Student: Which surface of the target are we covering?

Tutor: The target is the molybdopterin synthase sulfur carrier subunit from Eubacteriales, and the patch spans two helical stretches with neighboring loops and strands. All structures and binding changes here are computed predictions, not measurements.

Student: The target sequence is: MAMVRYHGRLAELTGCREESLEGTNVTRVLDQIKKRHGSEAARLAKRSHIIVDKRSAGAEKGFRTPVGTDSMVEFIPVCGGG

The starting antibody Fv is: VH: QVQLVQSGAEVKKPGSSVKVSCKASGGSISKFNLSWVRQAPGQGLEWMGWIKPAPGTTNYAQKFQGRVIITADESSNTAYMELNSLKSEDTAVYYCAKLGPFGISGSDDDSIEESFIWGQGTMVTVSS VL: DIVLTQTPLSLPVSLGDQASISCRSSQSLLDSDGNNYLHWYLQKPGQSPKLLIYKASNRASGVPDRFSGSGSGTDFTLKISRVEAEDLGVYFCSQHYSFPPYTFGAGTKLELK

Predicted starting complex, target first:
């Protein structure tokens, strides 16, 4: 189980700031978000800046970036200007 | 605009259960998290839990875990809160509420009146 | 759980006075998106709460400009520049930063002297 942290509007959509989810990579974590919180939350999470263990997933393997059992995966929605 | 209308007042004996309904109109309950919040006479507000009707996920405050059951029926556009093993301390007004923006693309652009909506409240009195 | 501490618990005023209500949070409510997830409600007798201020400083629709919210992080203030009779009631702050649970201040009763 990895720790997932939601920021901004995504935390409002999921109804929680943090939770433990299964997933061996970012794609699998996003699948769990969809299963637990529905398509809207999953779409926003997918469009977010995604950080795995303090490193941007975009600078790694993107959605295939590995996620371990002690990993922290953060979702930070882009353009949260408000 | 979404409105939340709750069932009428109830008088209950200790040890019994109550089930309060919250019917939405002007929008689907499947588009947002629906919270239940209670307020004892002369007291503050206490969040009990929420339901995300699609996909049916619930979250309960630790204080109510094991006593509260929150459900939703999308076909009747109605949510329910059931509180079991009632005690006199459960005497309160129970509110259903939308407490923030959820749902489809563009819900951030909805008017704030559509983002924070409270039912009228249901008085539940627990007395012997 | 985040604890919200409101002061004062009772605020007697005369009509036309300025009123100021404080809400202090046990931890920062400032999100990485730059918003403070602190909201203010007014509850009039026999009514459900009504949103006044969201995200610390934004007035809800239809809320007069005599109401203003300010603060960031852990310390927040609601001000009423000139109290009117319709402003009387109980004011609650609430946090939507660290949840579940959503938590509320104990309330401040704005009442006539």
């Amino acid at each position: 189980m990895a720790m997932v942290r939601y920021h901004g509007r995504l935390a409002e959509l999921t109804g929680c700031r943090e939770e433990s989810l299964e997933g061996t990579n970012v794609t699998r974590v996003l699948d769990q978000i969809k299963k637990r919180h529905g398509s809207e939350a999953a779409r926003l999470a997918k469009r977010s800046h995604i950080i795995v263990d303090k490193r941007s997933a975009g600078a790694e393997k993107g959605f295939r970036t590995p996620v371990g059992t002690d990993s922290m995966v953060e979702f930070i929605p882009v353009c949260g200007g408000g | 605009q979404v409105q939340l209308v709750q069932s009428g007042a109830e008088v209950k004996k200790p040890g019994s259960s109550v089930k309060v309904s919250c019917k939405a109109s002007g929008g689907s309950i499947s588009k947002f998290n629906l919270s239940w919040v209670r307020q004892a006479p002369g007291q503050g507000l206490e969040w009990m839990g929420w339901i995300k009707p699609a996909p049916g996920t619930t979250n309960y405050a630790q204080k109510f875990q094991g006593r509260v059951i929150i459900t939703a029926d999308e076909s009747s556009n109605t949510a329910y809160m059931e509180l079991n093993s009632l005690k006199s301390e459960d005497t309160a007004v129970y509110y259903c509420a939308k407490l923030g923006p959820f749902g489809i693309s563009g819900s951030d652009d909805d008017s704030i009146e559509e983002s924070f909506i409270w039912g009228q409240g249901t008085m539940v009195t627990v007395s012997s | 759980d985040i604890v919200l501490t409101q002061t004062p618990l009772s605020l007697p005023v005369s009509l036309g006075d300025q009123a100021s209500i404080s809400c202090r949070s046990s931890q920062s409510l400032l999100d990485s998106d730059g918003n403070n997830y602190l909201h203010w409600y007014l509850q009039k007798p026999g009514q459900s709460p009504k949103l006044l201020i969201y995200k610390a400083s934004n007035r809800a629709s239809g809320v007069p400009d005599r109401f203003s919210g300010s603060g960031s992080g852990t310390d927040f203030t609601l001000k009423i520049s000139r109290v009117e009779a319709e402003d009387l009631g109980v004011y609650f702050c609430s946090q939507h930063y660290s949840f579940p649970p959503y938590t509320f201040g104990a309330g401040t009763k704005l009442e006539l002297k």

Tutor: H: and L: mark its heavy and light chains, each numbered sequentially. Target residues have no prefix.

Student: What do L:Asp31Ala, L:Tyr37Phe and L:Tyr97Asp do?

Tutor: These sit in CDR-L1 and CDR-L3, with unknown contacts because the starting antibody cannot be placed reliably. The variant is predicted to be damaging. Its placement is also uncertain, so contacts offer no explanation.

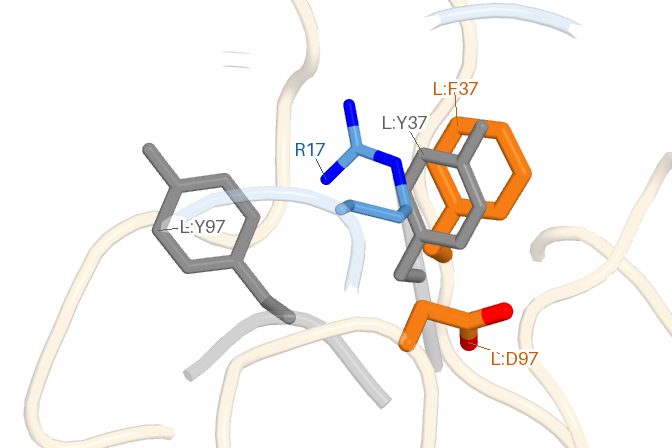
L:Tyr97Asp and L:Tyr37Phe are overlaid in the variant's pose near Arg17, with old side chains gray, new ones orange and target residues blue. Each close-up shows one of several predicted models, with close polar atoms joined by dashes; the text counts only contacts that most of the models share.

Student: How about H:Lys52Thr in CDR-H2, with L:Tyr37Ala and L:Phe99His?

Tutor: The original partners are again unknown. This set is predicted to destabilize the complex. It removes a charge and aromatic bulk, and no clear binding mode emerges.

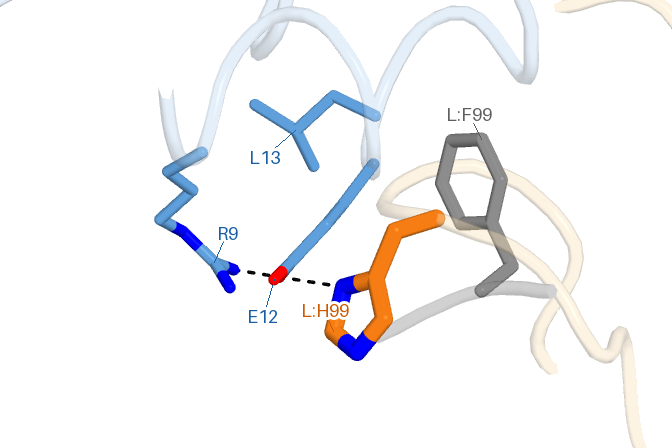
L:Phe99His is overlaid in the variant's pose near Arg9, Glu12 and Leu13.

Student: And H:Lys31Val in CDR-H1, with L:Tyr97Asn?

Tutor: Neither position has an assignable contact. The pair is predicted to be damaging, with no dependable structure to show why.

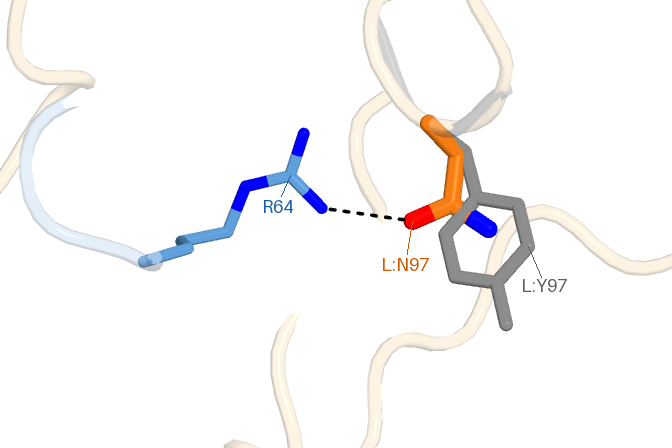
L:Tyr97Asn is overlaid in the variant's pose near Arg64.

Student: What about H:Pro55Asn with L:Tyr37Leu?

Tutor: What these two rings touch is unresolved. Replacing them is predicted to destabilize the complex, and the docking stays ambiguous.

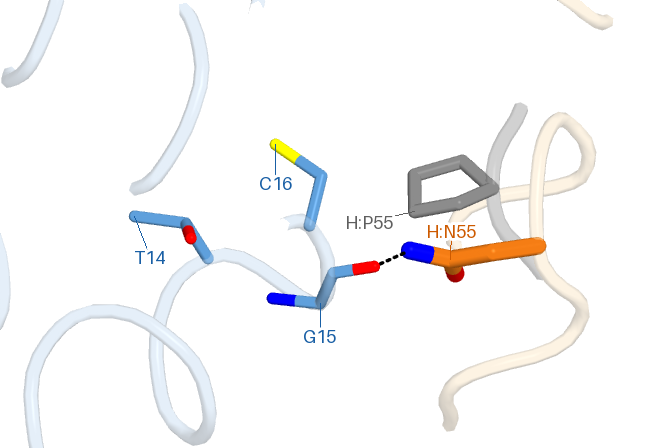
H:Pro55Asn is overlaid in the variant's pose near Thr14, Gly15 and Cys16.

Student: Suppose CDR-L3 takes L:Tyr97His and L:Phe99Asn?

Tutor: Neither aromatic has a known partner. The more polar pair is predicted to be damaging, for reasons the uncertain geometry leaves open. The starting design remains the current lead.

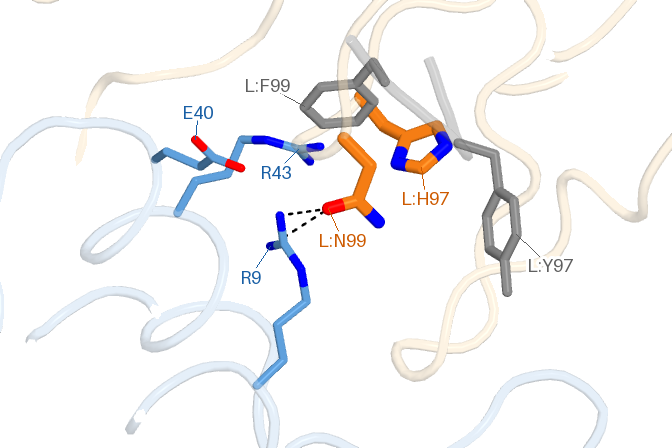
L:Phe99Asn and L:Tyr97His are overlaid in the variant's pose near Arg9, Glu40 and Arg43.

Student: What about H:Pro55Leu with H:Gly103Asn?

Tutor: These CDR-H2 and CDR-H3 positions also start without defined contacts. The pair is predicted to stabilize the complex, and the variant becomes the current lead. The antibody now has a credible pose, with H:Leu55 against His37 and H:Asn103 grazing Arg9. Leucine may offer the histidine ring a nonpolar surface, while losing glycine may restrain the loop, but neither substitution can take sole credit.

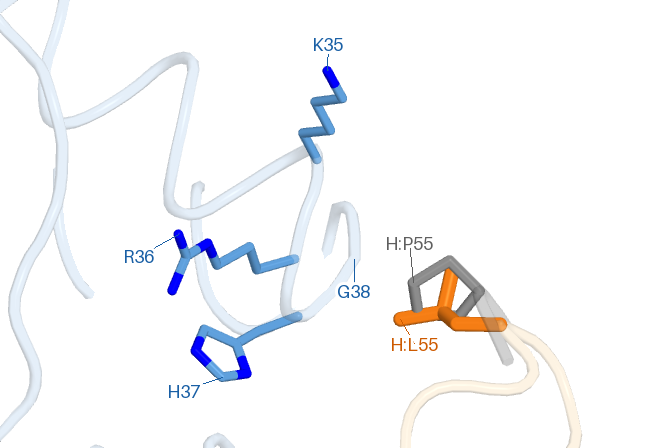
H:Pro55Leu is shown with Lys35, Arg36, His37 and Gly38.

Student: On that background, what do H:Ile104Gly and L:Tyr97Ile do?

Tutor: H:Ile104 brushes Arg9, while L:Tyr97 lies against Arg17 and hydrogen-bonds to it through the antibody backbone. The substitutions are predicted to be damaging. The pose becomes uncertain, perhaps because glycine loosens CDR-H3 or isoleucine lacks a flat face for arginine.

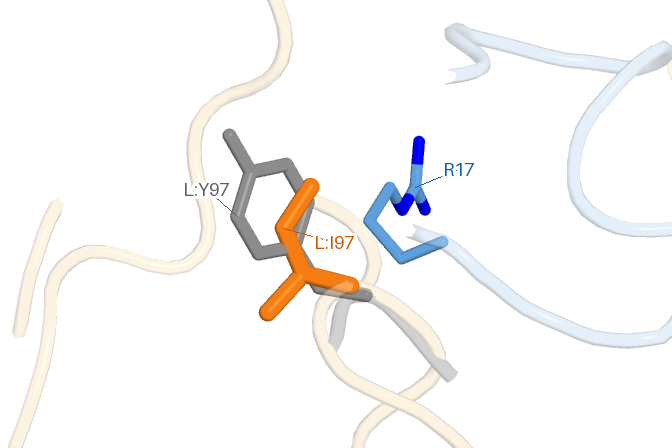
L:Tyr97Ile is shown with Arg17.

Student: And H:Lys52Phe, L:Tyr97Pro and L:Ser98Glu?

Tutor: H:Lys52 hydrogen-bonds to the backbone of Leu13 and Thr14 and rests against Thr14 and His37. L:Tyr97 holds Arg17, which L:Ser98 just reaches. This variant is predicted to destabilize the complex greatly, leaving no trustworthy pose. Phenylalanine cannot donate lysine's hydrogen bonds, and proline may distort CDR-L3; either could contribute.

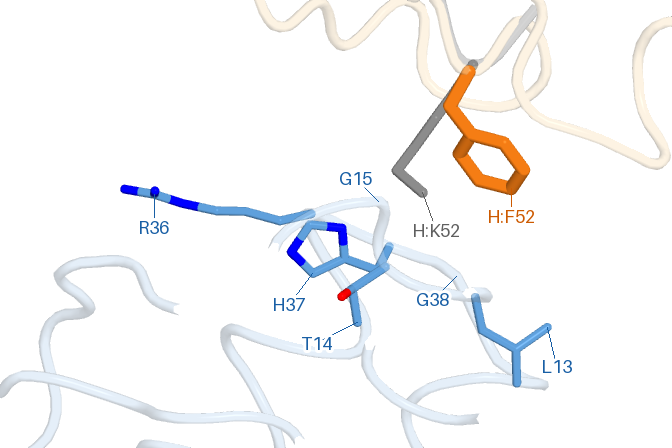
H:Lys52Phe is overlaid on the earlier pose near Leu13, Thr14 and His37.

Student: What happens with H:Leu55Phe and L:Asp33Leu?

Tutor: H:Leu55 leans on His37, and L:Asp33 skims Gly8 and Cys79. The pair is predicted to be severely damaging. No clear arrangement survives. The larger ring might crowd the helix end, though the lost aspartate could matter too.

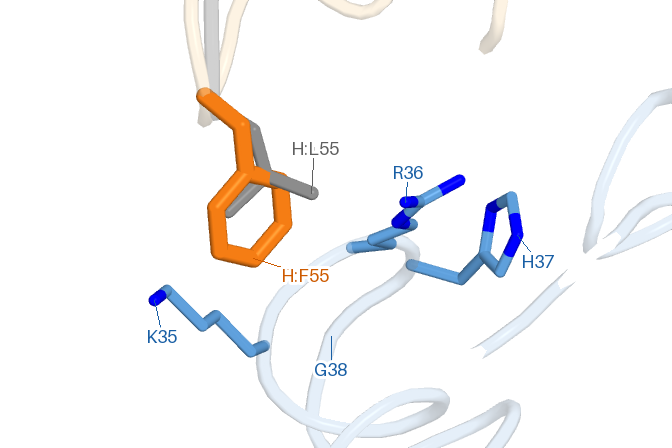
H:Leu55Phe is overlaid on the earlier pose near Lys35, Arg36, His37 and Gly38.

Student: How about H:Ser105Ile with L:Tyr37Arg?

Tutor: H:Ser105 has no persistent target contact, and L:Tyr37 sits against Gly8. The variant is predicted to be strongly advantageous, so both substitutions join the current lead. L:Arg37 keeps the Gly8 contact and forms a salt bridge with Glu12, which plausibly outweighs repulsion from nearby Arg17. Elsewhere, H:Thr57 gains packing and a hydrogen bond with Arg36, and L:Ser32 meets His7. H:Ile105 finds no steady partner, though it could help indirectly.

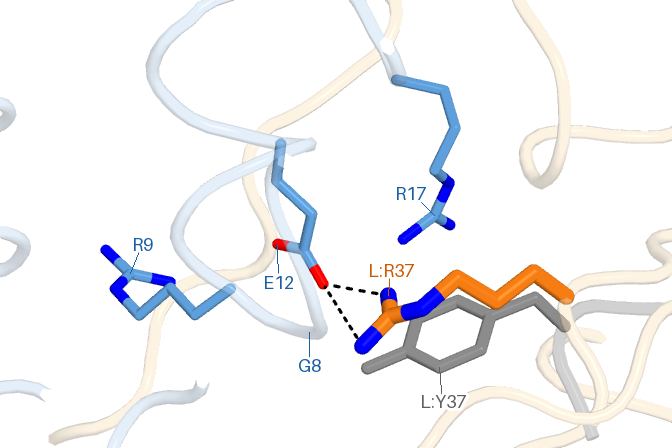
L:Tyr37Arg is shown with Gly8, Arg9, Glu12 and Arg17.

Student: What do L:Tyr97Leu and L:Ser98Glu do?

Tutor: L:Tyr97 now hydrogen-bonds to Arg5 besides holding Arg17, which L:Ser98 lightly touches. The pair is predicted to destabilize the complex sharply. L:Glu98 gains a salt bridge with Arg5 and lies against Arg17, but L:Leu97 keeps only its backbone bond. H:Thr57 also releases Arg36, and L:Arg37 loses its packing against Glu12. A new salt bridge apparently cannot repay losses across the interface.

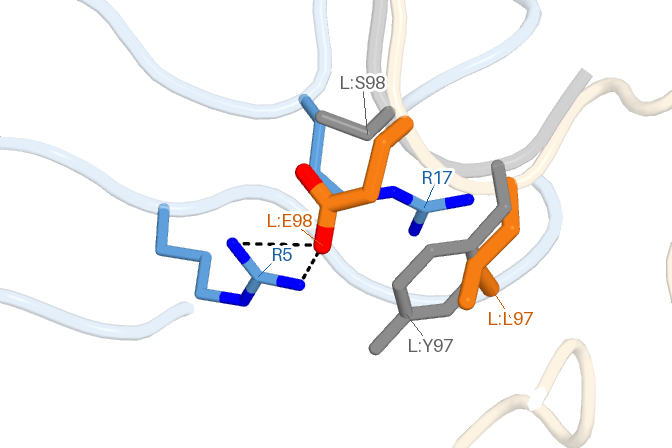
L:Tyr97Leu and L:Ser98Glu are shown with Arg5 and Arg17.

Student: And H:Thr58Pro with H:Ile104Trp?

Tutor: H:Thr58 grazes Arg36, while H:Ile104 rests on Arg9. These substitutions are predicted to be highly damaging. Proline makes no lasting contact, and tryptophan only skims Glu12, Leu13 and Glu40. H:Trp50 loses its hydrogen bond to Gly15 and H:Thr57 its hold on Arg36, suggesting that proline disturbs CDR-H2 or the bulky tryptophan shifts the antibody.

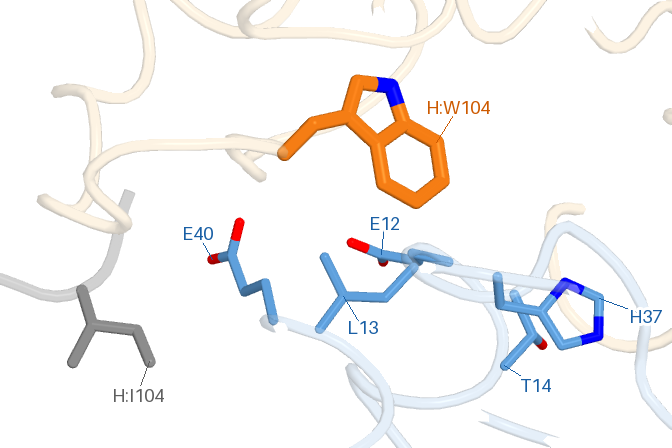
H:Ile104Trp is overlaid in the variant's pose near Glu12, Leu13 and Glu40.

Student: What about H:Phe102Tyr, L:Ser32Leu and L:Ser98Val?

Tutor: H:Phe102 lies on Glu12, and its backbone hydrogen-bonds to Arg9 and Glu12. L:Ser32 hydrogen-bonds to His7, and L:Ser98 brushes Arg17. The combination is predicted to destabilize the complex markedly, and its placement becomes unreliable. Leucine's inability to replace serine's hydrogen bond is one possible cause.

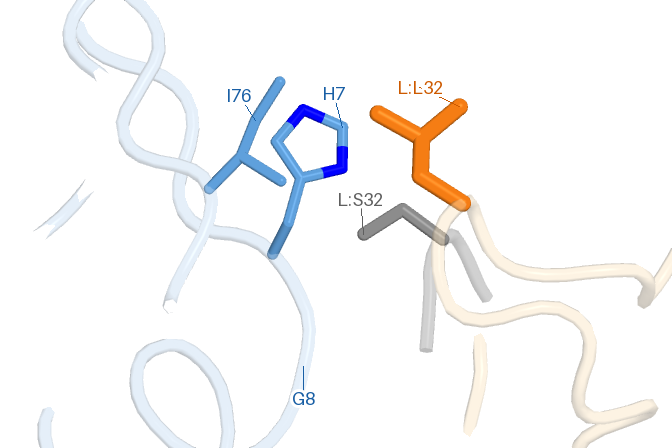
L:Ser32Leu is shown with His7, Gly8 and Ile76.

Student: How do H:Asn59Trp, H:Asp109Ser and H:Asp110Ser fare?

Tutor: H:Asn59 in CDR-H2 just reaches Arg36, and neither CDR-H3 aspartate has a consistent target partner. The trio is predicted to be advantageous and enters the current lead. H:Trp59 settles against Cys16 and Glu19, while the serines make no steady contact. The broad indole probably buries more surface, although removing two negative charges may also contribute.

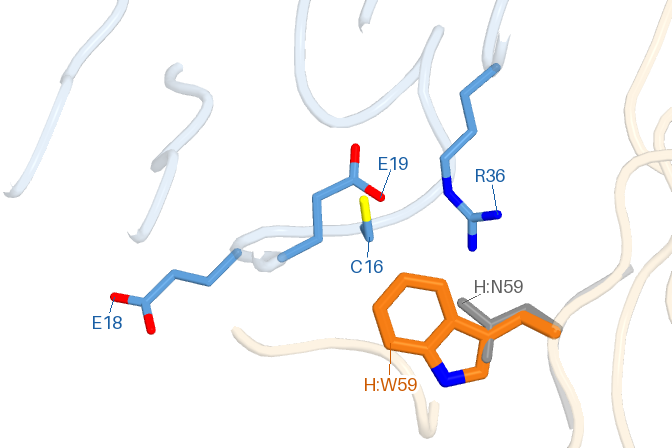
H:Asn59Trp is shown with Cys16, Glu18, Glu19 and Arg36.

Student: Suppose CDR-L1 takes L:Asp31Glu and L:Asp33Val?

Tutor: L:Asp31 forms a salt bridge with Arg17 and hydrogen-bonds to the Gly8 backbone. L:Asp33 grazes Gly8 and Arg9. The variant is predicted to be very damaging, with no well-defined pose. Glutamate keeps the charge but may be too long for both interactions, and valine may suit its polar surroundings poorly.

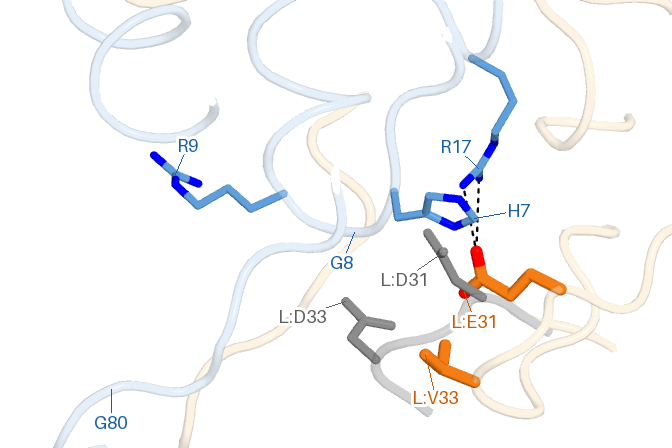
L:Asp31Glu and L:Asp33Val are shown with His7, Gly8, Arg9 and Arg17.

Student: And H:Phe102Tyr with L:Phe99Asp?

Tutor: H:Phe102 engages Arg9 and Glu12. L:Phe99 covers Ala11, Gly15 and Cys16 and bonds backbone to backbone with Arg17. The pair is predicted to destabilize the complex severely, leaving its contacts unresolved. Aspartate probably fits that largely nonpolar patch badly, though the added tyrosine hydroxyl could share the blame.

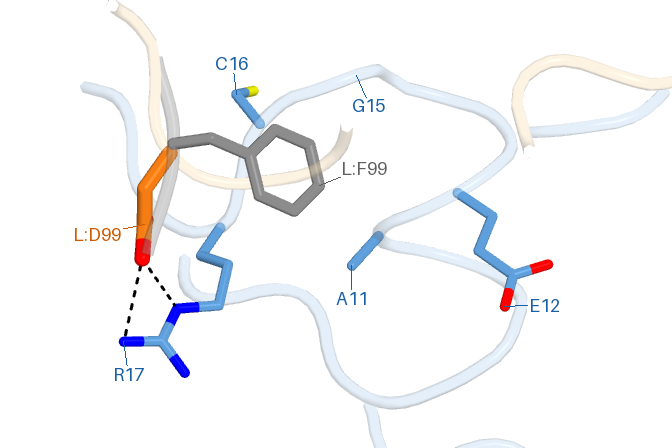
L:Phe99Asp is shown with Ala11, Glu12, Gly15, Cys16 and Arg17.

Student: What about L:Asp33Ser with L:Phe99Gly?

Tutor: L:Asp33 lightly touches Gly8 and Arg9, and L:Phe99 covers that same patch. This variant is predicted to be strongly damaging. Its binding mode is unclear, but glycine would leave the patch uncovered and might loosen the loop. The serine's share is unknown.

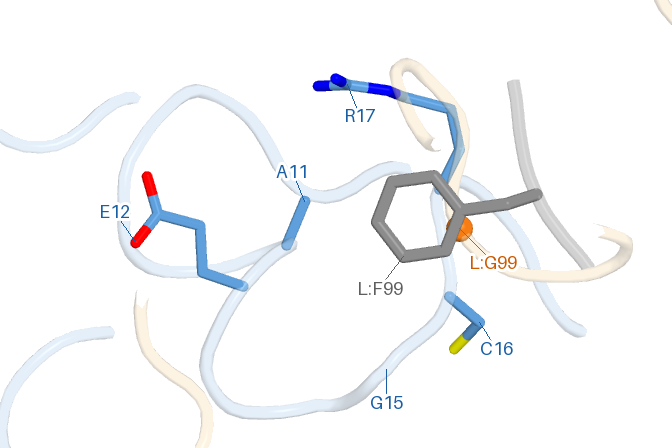
L:Phe99Gly is overlaid on the earlier pose near Ala11, Gly15, Cys16 and Arg17.

Student: Which design is best overall?

Tutor: The current lead, carrying H:Pro55Leu, H:Asn59Trp, H:Gly103Asn, H:Ser105Ile, H:Asp109Ser, H:Asp110Ser and L:Tyr37Arg. Together they are predicted to stabilize the complex greatly relative to the start, with a confidently modelled interface.

Its sequence is: VH: QVQLVQSGAEVKKPGSSVKVSCKASGGSISKFNLSWVRQAPGQGLEWMGWIKPALGTTWYAQKFQGRVIITADESSNTAYMELNSLKSEDTAVYYCAKLGPFNIIGSDSSSIEESFIWGQGTMVTVSS VL: DIVLTQTPLSLPVSLGDQASISCRSSQSLLDSDGNNRLHWYLQKPGQSPKLLIYKASNRASGVPDRFSGSGSGTDFTLKISRVEAEDLGVYFCSQHYSFPPYTFGAGTKLELK

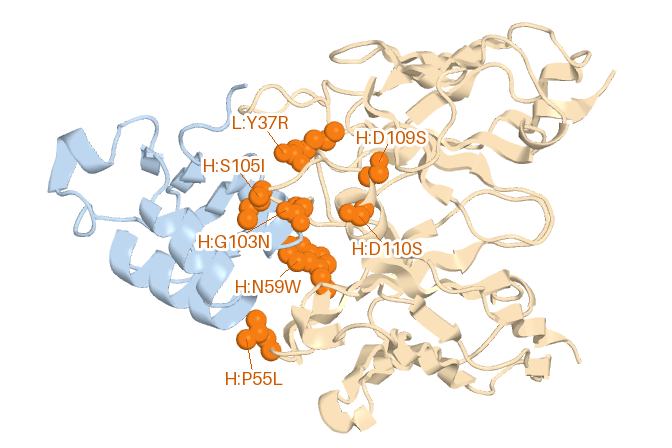
The whole complex shows the target pale blue, the binder pale orange and side chains differing from the start as orange spheres.

Student: So what does this target want from a binder?

Tutor: In the light chain, the predictions favor matched charges: L:Arg37 for Glu12 and the short L:Asp31 for Arg17. They also favor a small polar L:Ser32 beside His7, L:Tyr97 engaging Arg5 and Arg17, and the nonpolar ring of L:Phe99 over Ala11, Gly15 and Cys16.

In the heavy chain, they favor hydrogen bonds to the target's backbone from H:Trp50, H:Lys52 and H:Thr57. Packing comes from H:Leu55 on His37, H:Trp59 on Cys16 and Glu19, and H:Pro101 and H:Phe102 around Glu12.

They disfavor variants that strip the CDR-L3 aromatics, replace those hydrogen-bonding side chains, or put new prolines or glycines into contact loops. Since every variant combines substitutions, each preference at a single position remains an inference.